# Swaps at the interface of a nanobody and a bacterial cupin

The target was a bacterial (S)-ureidoglycine aminohydrolase cupin domain-containing protein: MNPNRKGHPLSLLKSVDTNPSFSPNESKALPERVIAGDPAFKTWAQDAAKDDLVHTGVWEATPGETRSIKGETFEFCHILSGVVEITPDAGDTVTYRAGDSFVMKPGFTGVWKTIETVRKIYVTVG

The starting binder was a nanobody (VHH) of 113 residues: DVQLVESGGGLVQPGGSLRLSCAASESTLGYHYIAWYRQGPGEQRELVAVIEPDYSISYADSVKGRFTISRDNAKNMVYLLMSNLRPEDTAVYYCNRGSDSPWGQGTQVTVSS

Modelled complex:
């Protein structure tokens, strides 16, 4: 029996695969959220904890511009590759690249503009 | 295209609760944008609640604190729990996941005494 199989004791420590080989869930933004382009998203969900309150995975977006509205959710992002510009409604544009990290706190509203196909690790709470 | 089907609507008194359900023909609703909309008599369809692929959740101001969007992965369902309902919540409610998702027939919610 492989001790790392689902449900084994080692499941309390789980690696996040930043270059996953399993098929992502592919999606598009709601029409109301698209500002420019035709961005497409891939999600490789990898963990859920705290009674489904905390989600961890890898996400990818092709170039395009969308409204970003966090509502009650906190999100931590670490950029693995690509280039994104984030413009808070109440602030200046910040550019993030591979190696950069940021958070979007509850109540955040702004624009997510993918310049070069961006891949990130995300952790969401809420 | 993914066909989404709404259910769970009904007649309820002010202050009451209902849970709406959104089901899909595919094996998973998880990791997609899933949104609830509503359309009142003579009104345009308005966005009510969104759950995003990374589980980020947002609500329209008019329902914040009263409505809860959620997901049940075992049943492949997305729900809208509506609490403390008001007459102005009367509408046909729809779920949808974006430009490649046709609108369903919706589910009627009527709030009256």
């Amino acid at each position: 029996m492989n001790p790392n199989r689902k449900g084994h004791p080692l499941s309390l420590l789980k690696s996040v695969d930043t270059n996953p080989s399993f098929s992502p869930n592919e999606s598009k933004a709601l029409p109301e959220r698209v500002i420019a382009g035709d961005p497409a998203f891939k999600t490789w969900a990898q963990d859920a904890a705290k009674d489904d309150l905390v989600h961890t995975g890898v996400w990818e977006a092709t170039p395009g511009e969308t409204r970003s509205i966090k509502g009650e959710t906190f999100e931590f992002c670490h950029i693995l590759s690509g280039v994104v510009e984030i413009t808070p409604d109440a602030g200046d544009t910040v550019t993030y690249r591979a190696g950069d990290s940021f958070v979007m706190k509850p109540g955040f509203t702004g624009v997510w503009k993918t310049i070069e196909t961006v891949r990130k690790i995300y952790v969401t709470v809420g | 295209d993914v066909q989404l089907v709404e259910s769970g609507g009904g007649l309820v008194q002010p202050g009451g609760s209902l849970r709406l359900s959104c089901a899909a023909s595919e094996s998973t609703l998880g990791y997609h944008y899933i949104a609830w909309y509503r359309q009142g008599p003579g009104e345009q369809r308005e966005l009510v609640a969104v759950i995003e692929p990374d589980y980020s959740i947002s609500y329209a101001d008019s329902v914040k604190g009263r409505f809860t969007i959620s997901r049940d992965n075992a049943k492949n369902m997305v729900y809208l729990l509506m609490s403390n309902l008001r007459p102005e919540d009367t509408a046909v409610y729809y779920c949808n996941r974006g430009s490649d998702s046709p609108w369903g027939q919706g589910t009627q919610v009527t709030v009256s005494s």

The site had two main regions. In one, target residues N25 to R33 ran from a strand through a loop into a helix, offering hydrophobic L30 to the binder's Y33, A35 and V50. In the other, the binder's CDR2 loop met target strand residues H55, Y122 and T124 and the polar target stretch from K70 to E75.

All structures and changes in binding were computed, and none was checked by experiment. Numbering is sequential along each chain rather than by an antibody scheme, and residues belong to the binder unless marked as the target's.

## 1. H32→F

H32, in CDR1, only grazed target N25, E26 and S27. With phenylalanine there, the design ranked lower than the start. It could not be placed reliably on the target, so no contacts explained the result, though a purely hydrophobic ring may have suited this polar stretch poorly.

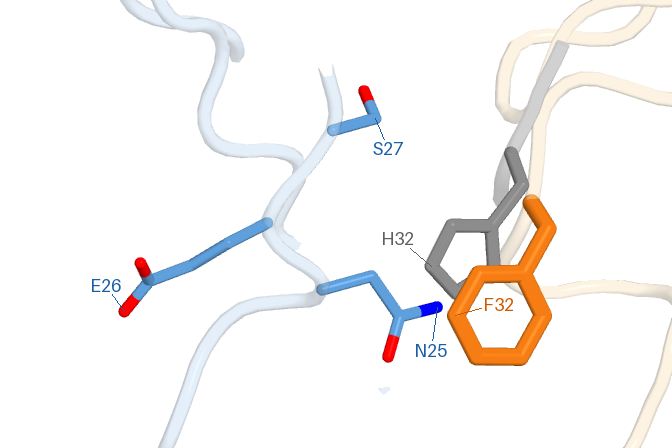
H32→F, with the old side chain in gray, the new one in orange, and target N25, E26 and S27 in blue. The close-ups each come from a single predicted structure, whose polar contacts are dashed; the discussion ignores those that don't recur across predictions.

## 2. Y31→I + A35→W

In CDR1, Y31 lay against target N25 and A45, and A35 against target L30. The double swap scored below the start and gave no dependable binding geometry. Tryptophan may have been too large for the alanine's space, but the two effects were not separated.

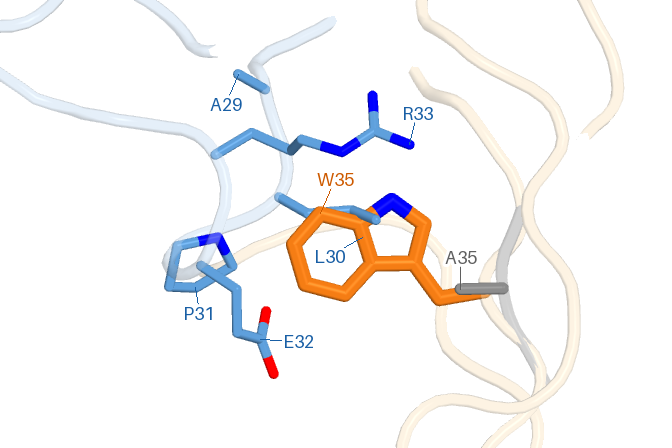
A35→W laid onto the earlier design's pose, beside target A29 to R33.

## 3. E52→D + S56→Y

In CDR2, E52 formed a salt bridge with target R33, while S56 hydrogen-bonded to target K70 and touched target T73. This design was predicted to bind more weakly than the start. Its placement was uncertain, leaving open whether the shorter acid, the bulky ring or their combination was responsible.

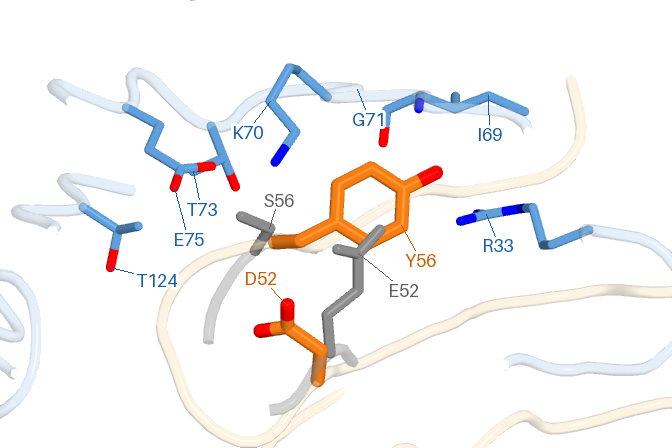
E52→D + S56→Y laid onto the earlier design's pose, near target R33, K70 and T73.

## 4. G98→W

G98, in CDR3, made only glancing contact with target A29 and L30. Tryptophan ranked lower, leaving the start as the best design so far. No trustworthy pose emerged; the indole may have lacked room, or the loop may have needed glycine's flexibility.

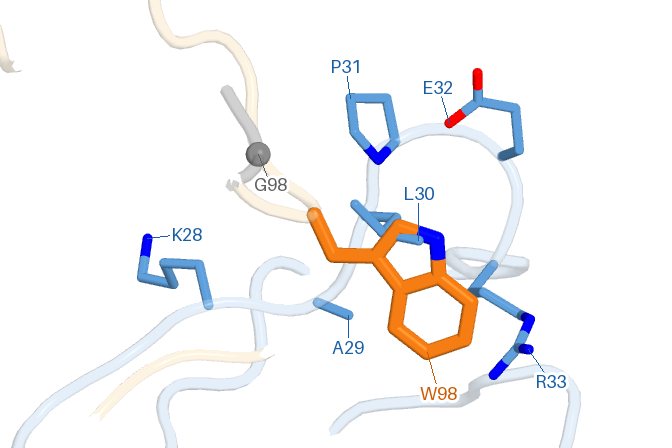
G98→W laid onto the earlier design's pose, alongside target K28 to R33.

## 5. S56→V

The serine that bonded to target K70 and touched target T73 was swapped alone for valine. The design scored above the start and became the best design so far. V56 gave up the hydrogen bond but rested against both target residues. Lysine and threonine carry nonpolar carbon as well as polar groups, and a compact hydrophobic side chain probably made good use of that surface.

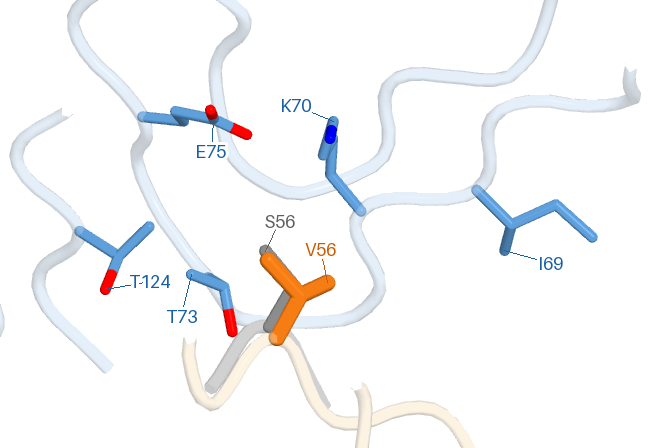
S56→V among target I69, K70, T73, E75 and T124.

## 6. I57→K

I57, in CDR2, engaged target T73 through a backbone hydrogen bond. With lysine, the design was predicted to bind much more tightly than the best design so far, and K57 was carried forward with V56.

K57 kept that bond, paired backbone to backbone with target E72, and hydrogen-bonded to the backbone of target G126. Elsewhere, Y31 gained a backbone bond to target N25, and Y33 met target K28. Lysine's long, amine-tipped side chain could reach the end of the target chain as isoleucine could not, which may have steadied CDR2.

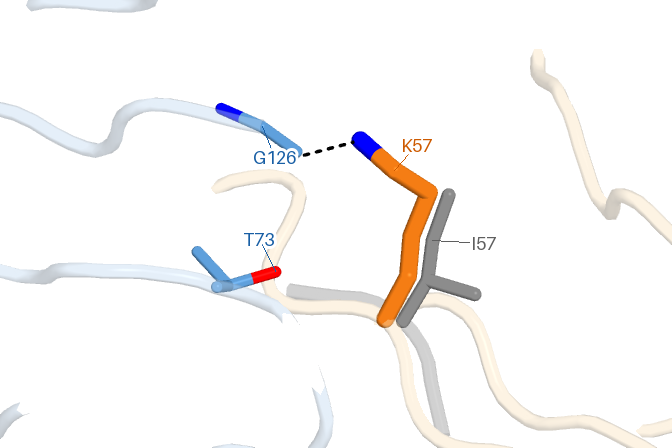
I57→K with target T73 and G126.

## 7. Y31→F

Y31 touched target N25 and A45 and made a backbone bond to the former. Removing its hydroxyl gave a design that ranked lower than the best design so far. F31 still touched both residues, but the backbone bond disappeared, as did the bond from K57 to target G126. The hydroxyl may have helped seat the binder indirectly.

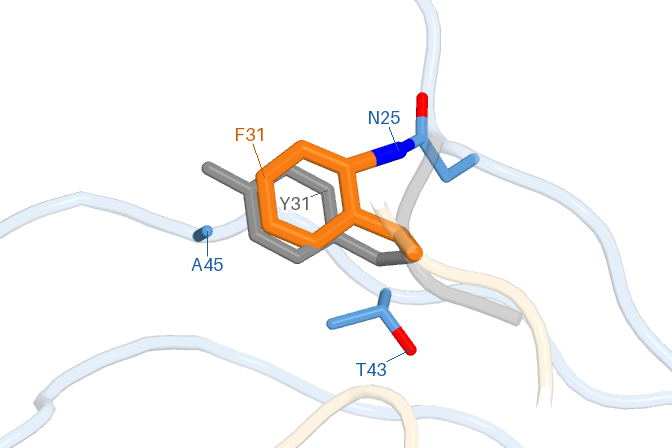
Y31→F near target N25, T43 and A45.

## 8. Y55→L + R97→Y

Y55, in CDR2, leaned on target H55, while R97, in CDR3, brushed target L30. The pair of swaps scored far below the best design so far. L55 still met target H55, Y97 found no lasting partner, and K57 lost its bonds to target E72 and G126. Either swap might have shifted CDR2 enough to loosen those bonds.

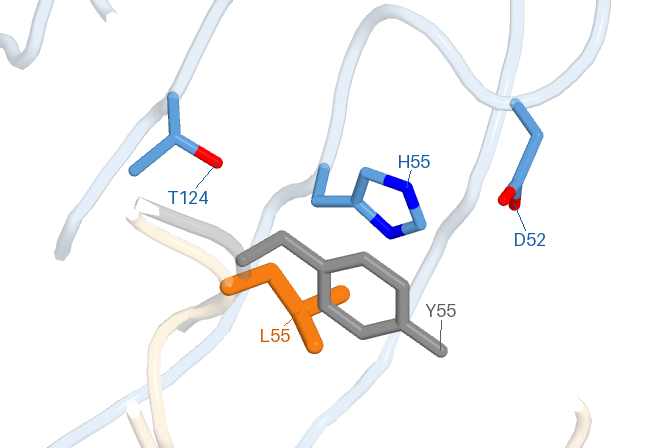
Y55→L with target D52, H55 and T124.

## 9. E52→D + D54→V

E52 formed its salt bridge with target R33. D54 touched target Y122 and T124, with a backbone bond to the latter, but sat near the like charge of target E75. The design ranked higher, and both swaps joined V56 and K57 in the best design so far.

V54 retained the aspartate's packing and backbone bond and also reached target W59. D52 had no stable contact, and Y33 left target K28. Relief of repulsion and better hydrophobic packing at position 54 plausibly outweighed the lost salt bridge, although neither swap was tested alone.

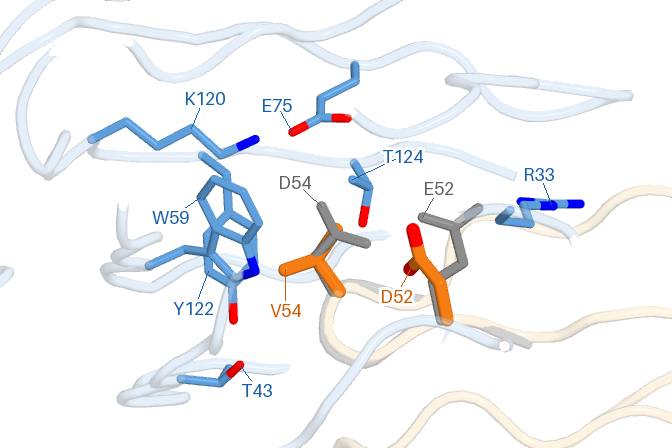
E52→D + D54→V amid target R33, W59, E75, Y122 and T124.

## 10. K57→I + Y59→N

K57 bonded to target E72, T73 and G126, and its CDR2 neighbor Y59 lay against target E72. Predicted binding was much weaker than for the best design so far. I57 preserved the backbone bonds to target E72 and T73 but not the link to target G126, and N59 made no persistent contact. The loss of the amine probably mattered, given design 6, and the missing ring may have added to the cost.

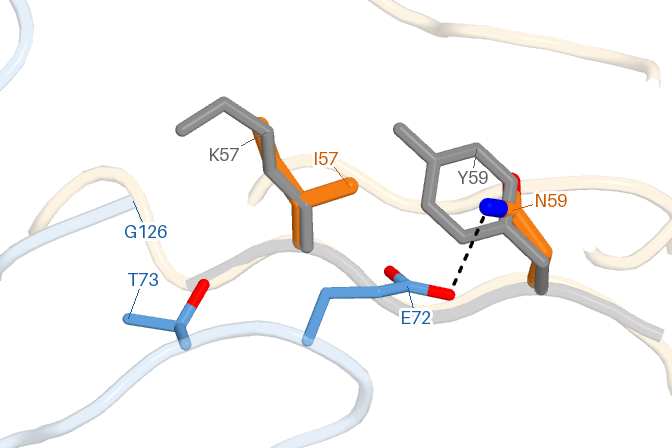
K57→I + Y59→N beside target E72, T73 and G126.

## 11. Y31→R

By now Y31 lay across target N25, T43 and A45. Arginine scored below the best design so far. R31 kept target N25 and A45 but missed target T43, while H32 lost target S27 and Y33 regained target K28. A flat ring seemed to cover this strand surface better than a flexible, charged chain.

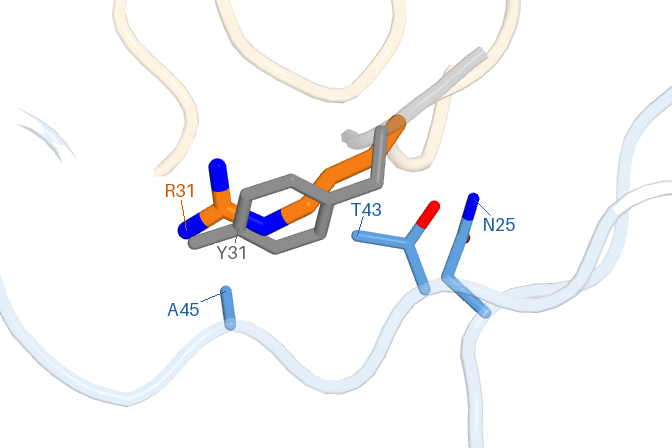
Y31→R against target N25, T43 and A45.

## 12. H32→K

H32 rested on target S27. The lysine design ranked about level with the best design so far and was not carried forward. K32 kept that contact and added a hydrogen bond to the backbone of target E26. The cost of ordering and partly desolvating a lysine may have offset the new bond.

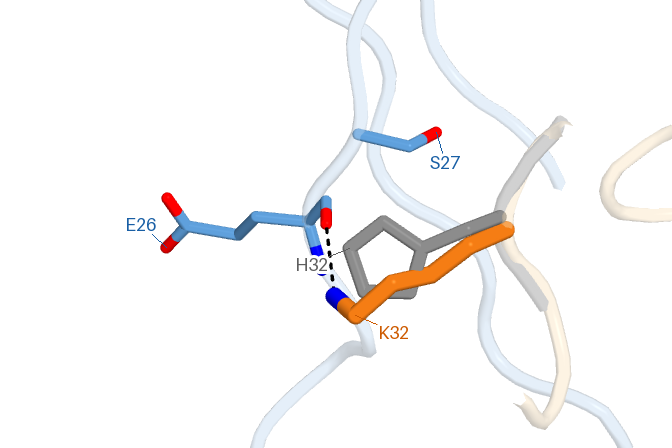
H32→K next to target E26 and S27.

## 13. K57→T + S99→I

K57 held target E72, T73 and G126, whereas S99, in CDR3, scarcely reached target P31. This design was predicted to bind more weakly than the best design so far. T57 kept only the backbone bond to target T73, Y59 parted from target E72, and I99 touched target K28. Threonine was probably too short to stand in for lysine, though the second swap could also have contributed.

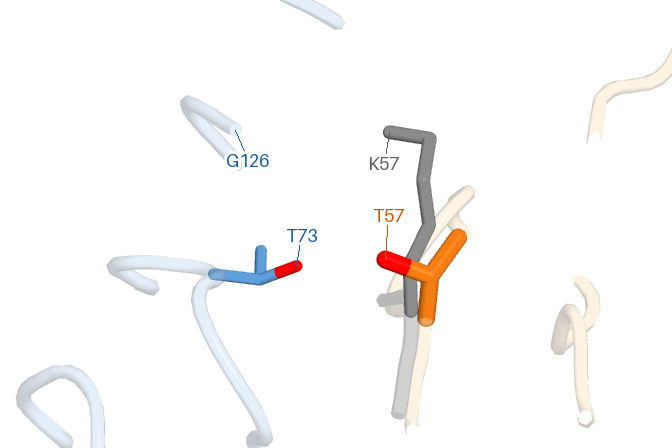
K57→T with target T73 and G126.

## 14. G98→R

G98 lay at the fringe of target L30 and P31. Arginine ranked far lower than the best design so far. R98 brought a positive charge close to target K28, and new contacts of Y33 with target K28 and S99 with target P31 did not compensate. Repulsion likely contributed, but uncharged tryptophan had also ranked lower, suggesting a need for glycine's size or flexibility.

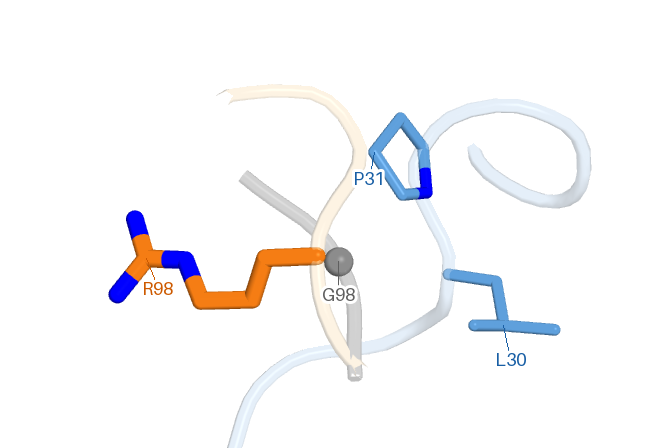
G98→R near target L30 and P31.

## 15. A35→L

The methyl group of A35 met target L30. With leucine, the design scored far below the best design so far. L35 still touched target L30, but H32 lost target S27, Y33 lost target F41, and framework residue Y37 lost its hydrogen bond to target E32. Meanwhile, K57 settled against target G126 and K64 formed a salt bridge with target E72. The extra bulk appeared to tilt the binder away from one part of the site.

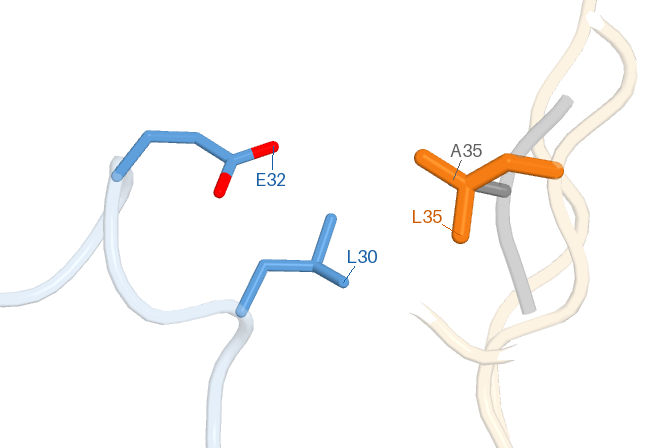
A35→L beside target L30 and E32.

## 16. A35→Y

The same alanine, against target L30, was swapped for tyrosine. The design was expected to bind much more weakly than the best design so far, and no reliable arrangement of the complex was found. Crowding was the simplest explanation, consistent with the leucine and tryptophan designs.

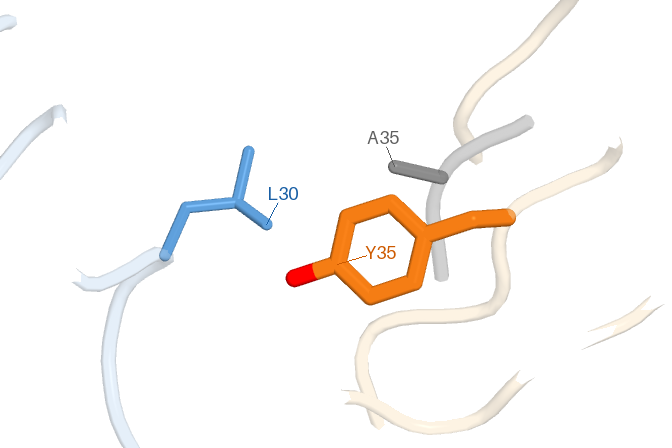
A35→Y with target L30.

## 17. V54→S

V54 contacted target W59, Y122 and T124. Serine ranked lower than the best design so far. S54 kept target Y122 and the backbone bond to target T124, but no longer nestled against target W59 or T124. Since serine is also uncharged, valine's advantage over it probably came from hydrophobic contact.

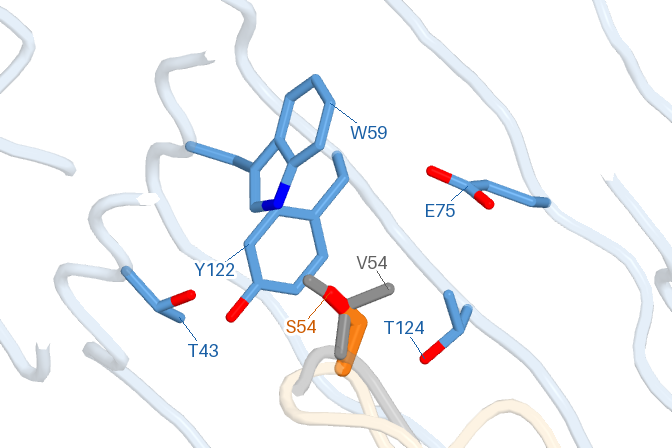
V54→S among target T43, W59, E75, Y122 and T124.

## The best design overall

Design 9 finished on top, carrying E52→D + D54→V + S56→V + I57→K, all in CDR2. It ranked far higher than the start, and its interface was predicted with confidence.

Its sequence was: DVQLVESGGGLVQPGGSLRLSCAASESTLGYHYIAWYRQGPGEQRELVAVIDPVYVKSYADSVKGRFTISRDNAKNMVYLLMSNLRPEDTAVYYCNRGSDSPWGQGTQVTVSS

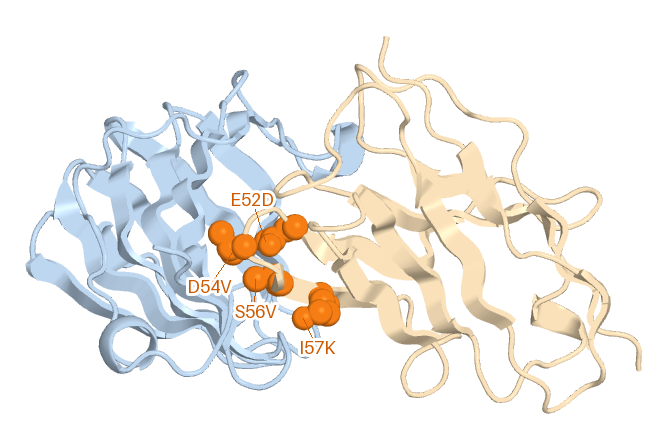
The final complex, with the target in pale blue, the binder in pale orange, and side chains that differ from the start as orange spheres.

## What this target wants from a binder

In CDR2, the predictions favored compact hydrophobic side chains at position 54, against target W59, Y122 and T124, and at position 56, against target K70 and T73. They strongly favored lysine at 57, reaching target G126 while its backbone held target E72 and T73. The best design also kept Y55 on target H55, S58 bonded to target R33 and Y59 on target E72, though none was tested alone. It managed without a salt bridge from position 52.

Across the rest of the site, the predictions favored tyrosine at 31, alanine at 35 and glycine at 98, with histidine or lysine acceptable at 32. Y33 and V50 around target L30, and Y37 at target E32, supplied further contacts but were never varied.

The predictions argued against bulk at 35 or 98, phenylalanine at 32, and probably like charges near target K28 or E75. A new hydrogen bond or salt bridge did not guarantee tighter predicted binding, particularly when contacts elsewhere were lost.